The target is an ArsR-type helix-turn-helix domain protein from a bacterium of the FCB group, and the sequence used here may represent a single domain of it.

Target sequence: MRSVEEQCRILKAIGHPYRMEIILGLKKDGCSVTAIQKKLGIPQPTISHHLMVLKNLGILRNRRVGKKICYCVEMEEIKEILKLLAGD

The site is largely helical, combining nonpolar and charged residues near the N-terminus with part of the C-terminal helix. A 68-residue minibinder faces it with its first and third helices.

Starting binder: MIYKKFFEFAMKLLSRIAKNVLGNPELAAKIDAALAKAKKEEPSPEEMFKILSDFIDKVLEAEREKNS

In silico complex, binder last:
Amino acid sequence: MRSVEEQCRILKAIGHPYRMEIILGLKKDGCSVTAIQKKLGIPQPTISHHLMVLKNLGILRNRRVGKKICYCVEMEEIKEILKLLAGD
Amino acid sequence: MIYKKFFEFAMKLLSRIAKNVLGNPELAAKIDAALAKAKKEEPSPEEMFKILSDFIDKVLEAEREKNS
């Protein structure tokens, strides 16, 4: 069960234009951030920062898939929120 | 479109936390009023996230005051 403080941190992390687009893109496109980075037009260090913020909260997980590092939405609460918002 | 849906979800959650968990109906009313105003004015995603961030901080402050 998540505390008020934990819920607030999660909401604040998702409630960012770049991070919202990252989460939505990963749900739709799977593990790759390349297309999301190009869509947003932001430098690699900037998207890496936002990925790390999301990873450190447990929202995303990375893993090696072949020679690439891929990111996936891991946190179940985020998956549930996205389903409600998208009407899945 | 999704930004607006997330904003509404998050503001409603904060209002419920303020009212039902923190016992702070005055803060809940302020969150509800800000949500109603945003629905009329249709702010940009950046403006919506700023409003949300400000109310998140207010909820965290109210939690600290309740617990001190």

All structures described here, and every gain, loss or neutral effect, are computed rather than measured. Mutated residues always belong to the binder, and the residues they contact to the target. Each candidate is compared with the parent sequence, the best design so far, and replaces it only if predicted to bind better.

## Candidate 1

I2L, L13H and L60M replace Ile2, which lies against target Leu24 and Leu85, Leu13, against Leu11, and Leu60, against Glu5 and Cys8. Together they greatly enhance predicted affinity and are carried forward. Leu2 and Met60 keep the same partners, while His13 hydrogen-bonds to Gln7 and binder Tyr3 shifts its hydrogen bond from Glu21 to the Gly15 backbone. The new polar pairing may help, although no mutation is isolated.

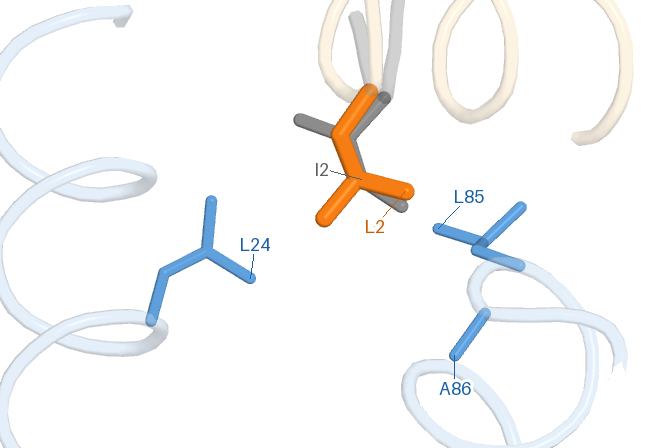
I2L beside target Leu24, Leu85 and Ala86, with the old side chain gray, the new one orange and target residues blue. Each close-up shows one of several predicted models, with close polar atoms joined by dashes; the text follows the consensus of the predictions, so the two can differ.

## Candidate 2

Y3K, K5F and E63D alter Tyr3, on target Gly15, Pro17 and Met20, Lys5, grazing Leu85, and Glu63, on Val4 and Glu5. Set against the parent sequence, this variant is a weaker predicted binder. Lys3 forms a salt bridge with Glu21 but gives up the tyrosine's contacts, suggesting that a charge pair cannot replace that packing.

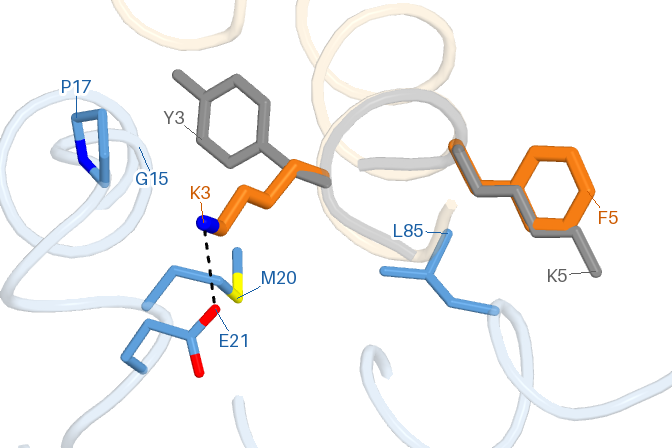
Y3K and K5F with target Gly15, Pro17, Met20, Glu21 and Leu85.

## Candidate 3

I56A shortens a side chain resting on target Cys8, Leu11 and Lys12, and E63N removes a negative charge beside Glu5. The computed result is a gain in affinity, and both mutations are kept. Ala56 scarcely reaches the target, Asn63 still meets Val4, and the binder's first helix gains contacts with Leu85 and Ala86. Relief of crowding or of charge repulsion may let the binder settle better.

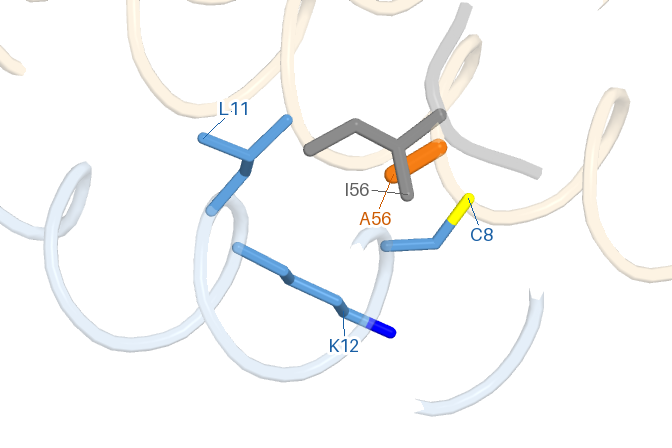
I56A with target Cys8, Leu11 and Lys12.

## Candidate 4

Y3L removes the tyrosine bonded to the target Gly15 backbone, and A10Y enlarges an alanine touching Leu11. Should both be adopted, the target is expected to be held far more weakly. Leu3 retains Pro17 and Met20, while Tyr10 reaches Ile81 and binder Phe9 loses that contact. The added ring plausibly crowds its neighbor.

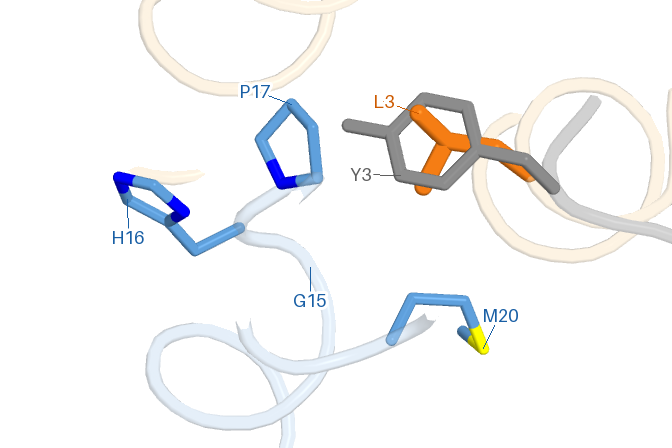
Y3L with target Gly15, His16, Pro17 and Met20.

## Candidate 5

F49R replaces a ring spanning target Lys12 and Gly15 to Pro17, and N63D alters a contact with Val4. Benchmarked against the parent sequence, the variant ranks about equally for predicted binding. Arg49 still lies along His16 and Pro17, and Asp63 against Val4, which apparently suffices.

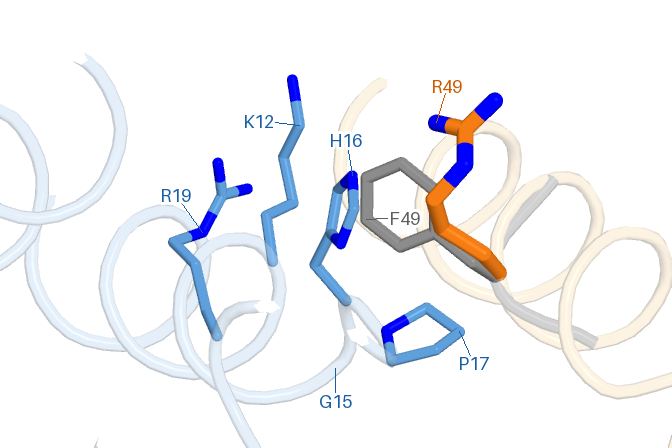
F49R with target Lys12, Gly15, His16 and Pro17.

## Candidate 6

L52S changes a leucine that skims target Leu11 and Gly15, and N63F an asparagine on Val4. The pair reduces predicted affinity. Ser52 has no stable partner, Phe63 stays on Val4, and binder Phe9 loses Leu85. Binder Leu52 may support the arrangement of the helices, though either mutation could be responsible.

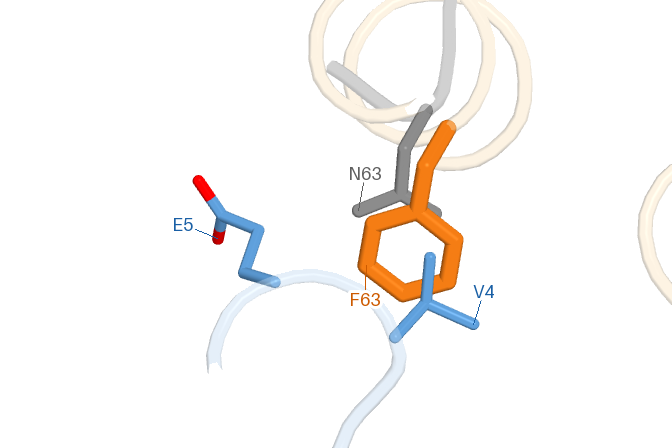
N63F with target Val4 and Glu5.

## Candidate 7

Y3M, P45D and S53D affect Tyr3, on target Gly15, Pro17 and Met20, Pro45, on Pro17, and Ser53, on Lys12. The variant is modelled as roughly equivalent in binding to the parent sequence. Met3 covers the tyrosine's surface plus His16, and Asp53 forms a salt bridge with Lys12. Nonpolar packing at position 3 may make the hydrogen bond dispensable.

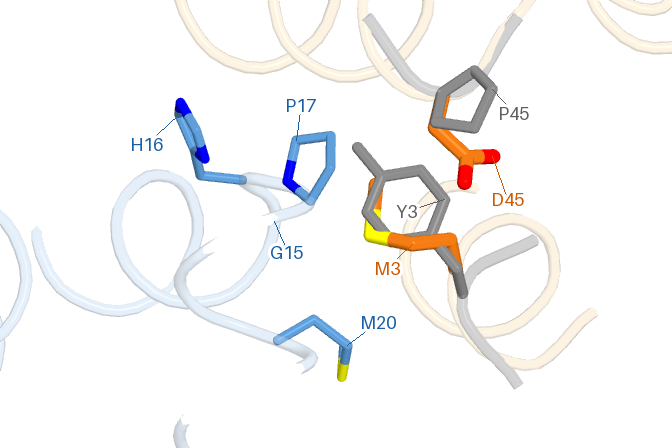
Y3M and P45D with target Gly15, His16, Pro17 and Met20.

## Candidate 8

H13Y replaces the histidine bonded to target Gln7, and M60D a methionine lying across Glu5, Cys8 and Arg9. The prediction is a loss in affinity. Tyr13 preserves the hydrogen bond, but Asp60 loses Arg9 and binder Ile17 loses Gln7. A short carboxylate probably sits poorly beside target Glu5, although the tyrosine may also contribute.

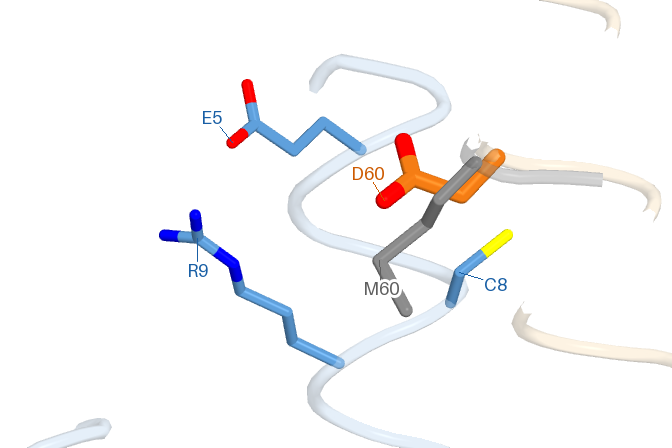
M60D with target Glu5, Cys8 and Arg9.

## Candidate 9

I17N changes an isoleucine on target Val4 and Gln7, and A56F an alanine just within reach of Cys8 and Lys12. With both adopted, the target is predicted to be held much more weakly. Asn17 makes little contact, and Phe56 presses on Cys8, Leu11 and Lys12 while binder Ala10 and Leu14 lose Leu11. The ring may wedge the first helix away.

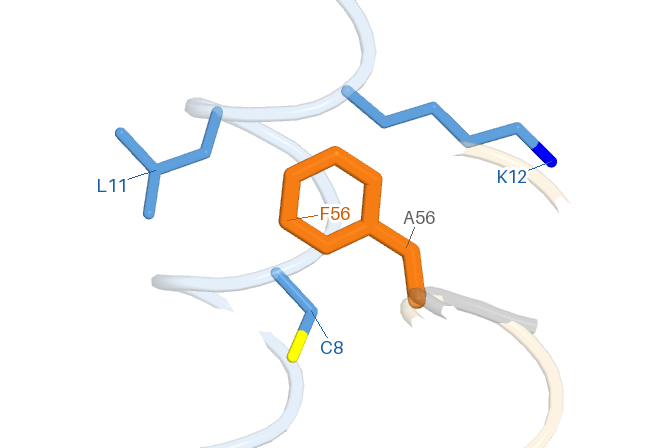
A56F with target Cys8, Leu11 and Lys12.

## Candidate 10

F9Y adds a hydroxyl to the ring on target Ile81 and Leu85, and E46K reverses a charge at the fringe of Pro17. The variant ranks about level with the parent sequence for computed binding. Contacts are unchanged, consistent with tyrosine supplying the same aromatic surface.

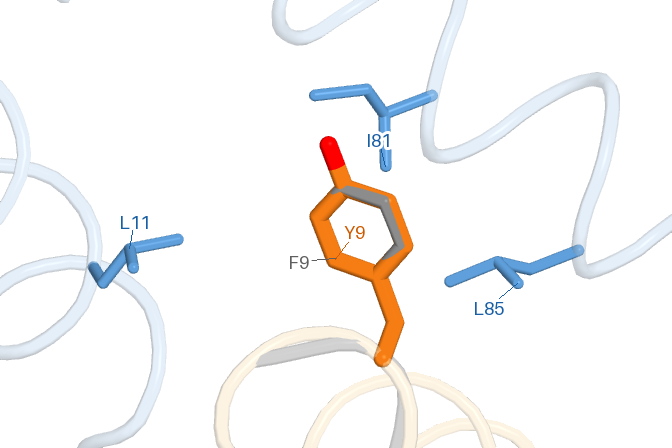
F9Y with target Leu11, Ile81 and Leu85.

## Candidate 11

F9A removes that ring from target Ile81 and Leu85, while L52Q alters a marginal contact with Leu11 and Gly15. These mutations sharply reduce predicted affinity. Gln52 hydrogen-bonds to the Leu11 backbone, but Ala9 makes no lasting contact. Lost coverage of the target's C-terminal helix is a likely contributor.

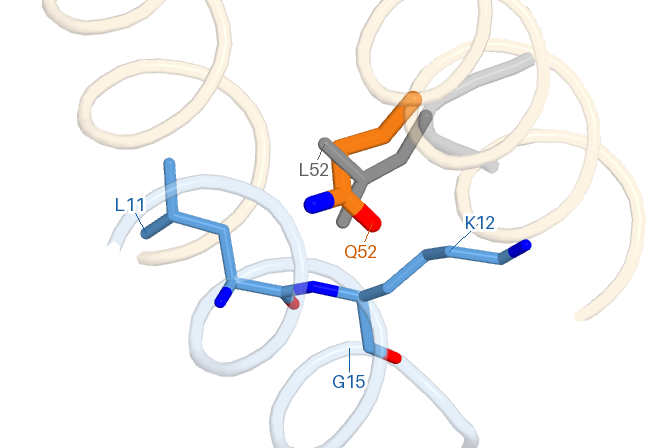
L52Q with target Leu11, Lys12 and Gly15.

## Candidate 12

I17W, P45L and R64H replace Ile17, on target Val4 and Gln7, Pro45, on Pro17, and Arg64, salt-bridged to Glu5. Relative to the parent sequence, this is a weaker predicted binder. Trp17 extends to Cys8 and Leu11, His64 hydrogen-bonds to Glu5, and binder His13 loses Gln7 and Leu11. The bulky indole may gain its contacts at its neighbor's expense.

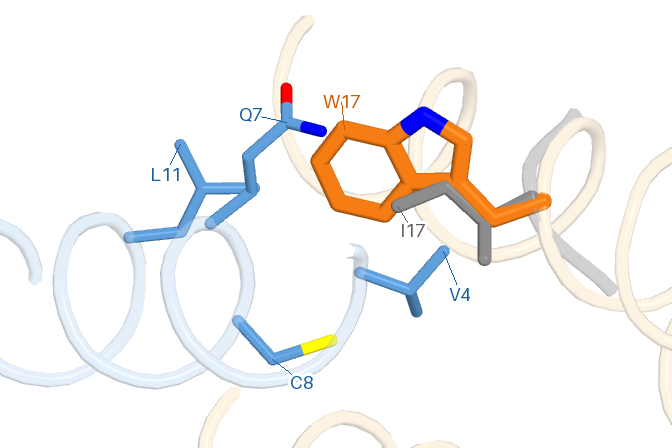
I17W with target Val4, Gln7, Cys8 and Leu11.

## Candidate 13

L2Y changes a leucine on target Leu24, Leu85 and Ala86, while A10F and L14R alter residues touching Leu11. The computed outcome is a large loss in affinity. Tyr2 retains only Leu24, Phe10 reaches Ile14 and Ile81, and Arg14 bonds to Gln7 in place of binder His13. Added bulk and charge around target Leu11 probably disturb the existing fit.

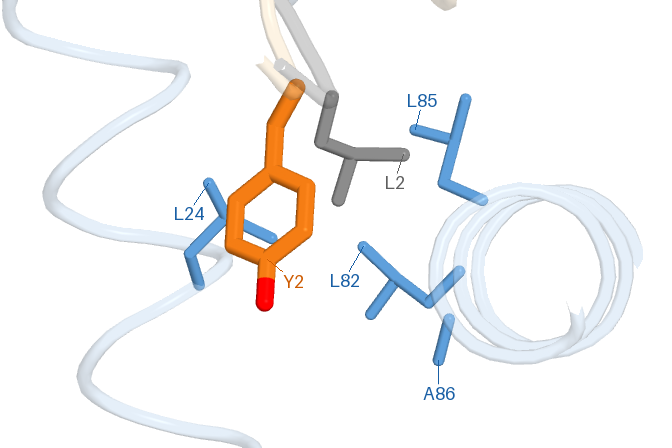
L2Y with target Leu24, Leu82, Leu85 and Ala86.

## Candidate 14

K5Y and H13Y replace residues hydrogen-bonded to the target Leu85 backbone and to Gln7, respectively. Were they adopted, the expected hold on the target would be weaker. Tyr5 loses its bond and only brushes Leu85. Tyr13 keeps its own, but binder Ile17 again loses Gln7, so either tyrosine may carry a cost.

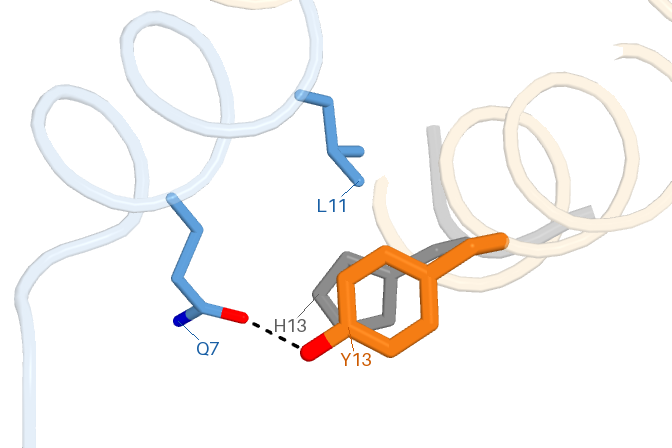
H13Y with target Gln7 and Leu11.

## Candidate 15

L2M and Y3L alter Leu2, on target Leu24, Leu85 and Ala86, and Tyr3, on Gly15, Pro17 and Met20. The variant ranks higher for predicted binding and becomes the parent sequence. Met2 adds Met20 and Leu82 to its partners, and Leu3 keeps the tyrosine's packing without its hydrogen bond. Flexible methionine may fill this nonpolar patch more completely. The result also casts suspicion on A10Y in candidate 4, which shares Y3L.

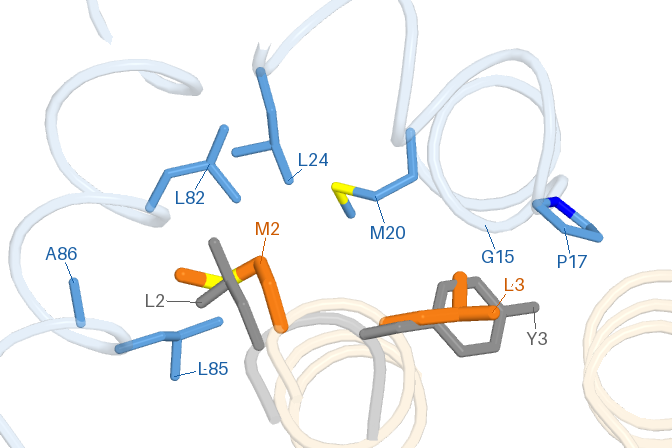
L2M and Y3L with target Gly15, Pro17, Met20, Leu24, Leu82, Leu85 and Ala86.

## Candidate 16

P45L changes the proline on target Pro17, and F49Y the ring over Lys12 and Gly15 to Pro17. The pair is essentially neutral for predicted affinity. Packing is preserved, and Tyr49 adds a hydrogen bond to Arg19, which may merely replace bonds to water.

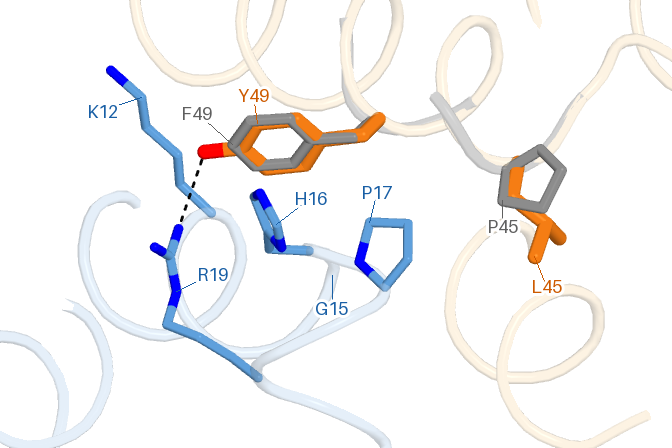
F49Y and P45L with target Lys12, His16, Pro17 and Arg19.

## Candidate 17

F9Y, F49D and N63M alter Phe9, on target Ile81 and Leu85, Phe49, around His16, and Asn63, on Val4. Set against the parent sequence, the variant is a comparable predicted binder. Tyr9 keeps its partners, Asp49 retains His16 and Pro17, and Met63 adds Glu5. Position 49 thus appears to tolerate either charge.

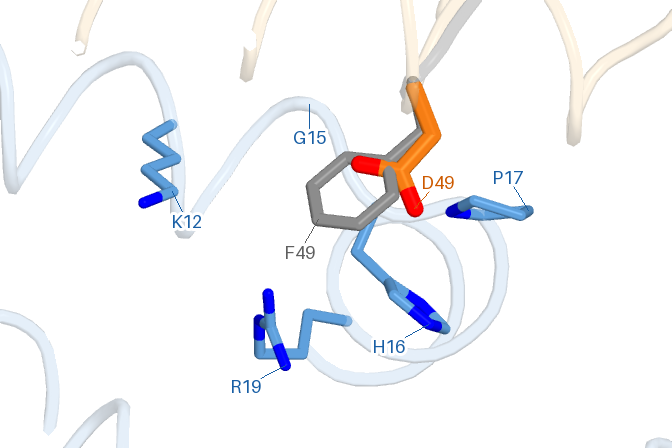
F49D with target Lys12, His16, Pro17 and Arg19.

## Candidate 18

F49V, A56V and M60A change Phe49, around target His16, Ala56, grazing Cys8 and Lys12, and Met60, across Glu5, Cys8 and Arg9. The estimate is a loss in computed affinity. Val49 retains only Pro17 and Ala60 only Cys8, while Val56 meets Cys8 and Lys12 more fully. Lost reach or renewed crowding could account for this.

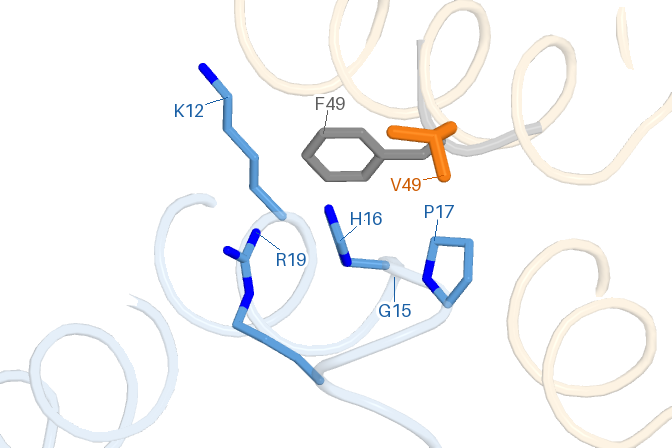
F49V with target Lys12, Gly15, His16 and Pro17.

## Candidate 19

L14K replaces a leucine on target Leu11, and V21I a valine in slight contact with Val4. Benchmarked against the parent sequence, the variant ranks far lower for predicted binding. It cannot be placed reliably on the target, so contacts offer no explanation. Burying a charge against target Leu11 is a plausible cause, in keeping with candidate 13.

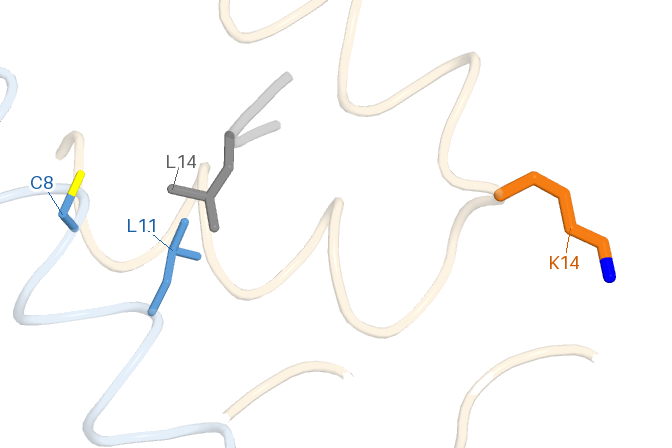
L14K, laid onto the pose of the parent sequence, with target Cys8 and Leu11.

## The resulting interface

The best design is candidate 15, which differs from the start by I2M, Y3L, L13H, I56A, L60M and E63N. It is predicted to bind far better than the starting binder, with a confidently modelled interface.

Final binder: MMLKKFFEFAMKHLSRIAKNVLGNPELAAKIDAALAKAKKEEPSPEEMFKILSDFADKVMEANREKNS

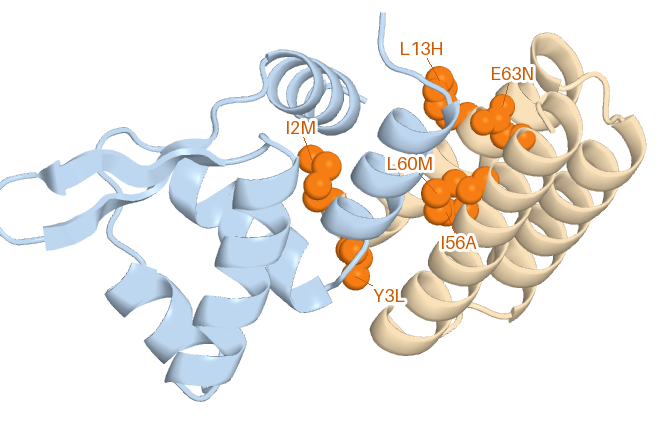
The final complex, with the target pale blue, the binder pale orange and side chains that differ from the start as orange spheres.

The predictions favor a mostly nonpolar face on the binder's first helix. Flexible Met2 and aliphatic Leu3 cover the patch around target Met20, aromatic Phe6 and Phe9 meet Ile81 and Leu85, and small Ala10 and aliphatic Leu14 adjoin Leu11. Binder Ile17 covers Val4 and Gln7, while His13 and Lys5 hydrogen-bond to Gln7 and the Leu85 backbone, respectively.

On the third helix, they favor a small residue at 56, a long nonpolar one at 60, and one at 49 that reaches both target His16 and Pro17. Binder Asp57 and Arg64 supply salt bridges to Lys12 and Glu5, and positions 45 and 63 appear fairly permissive.

Because mutations are always tested in groups, individual preferences remain inferences. Within that limit, the predictions argue against bulky rings at binder positions 10, 17 and 56, tyrosine at 13, positive charge at 3 or 14, polar replacements for Leu52, and shortening Phe9 or Met60.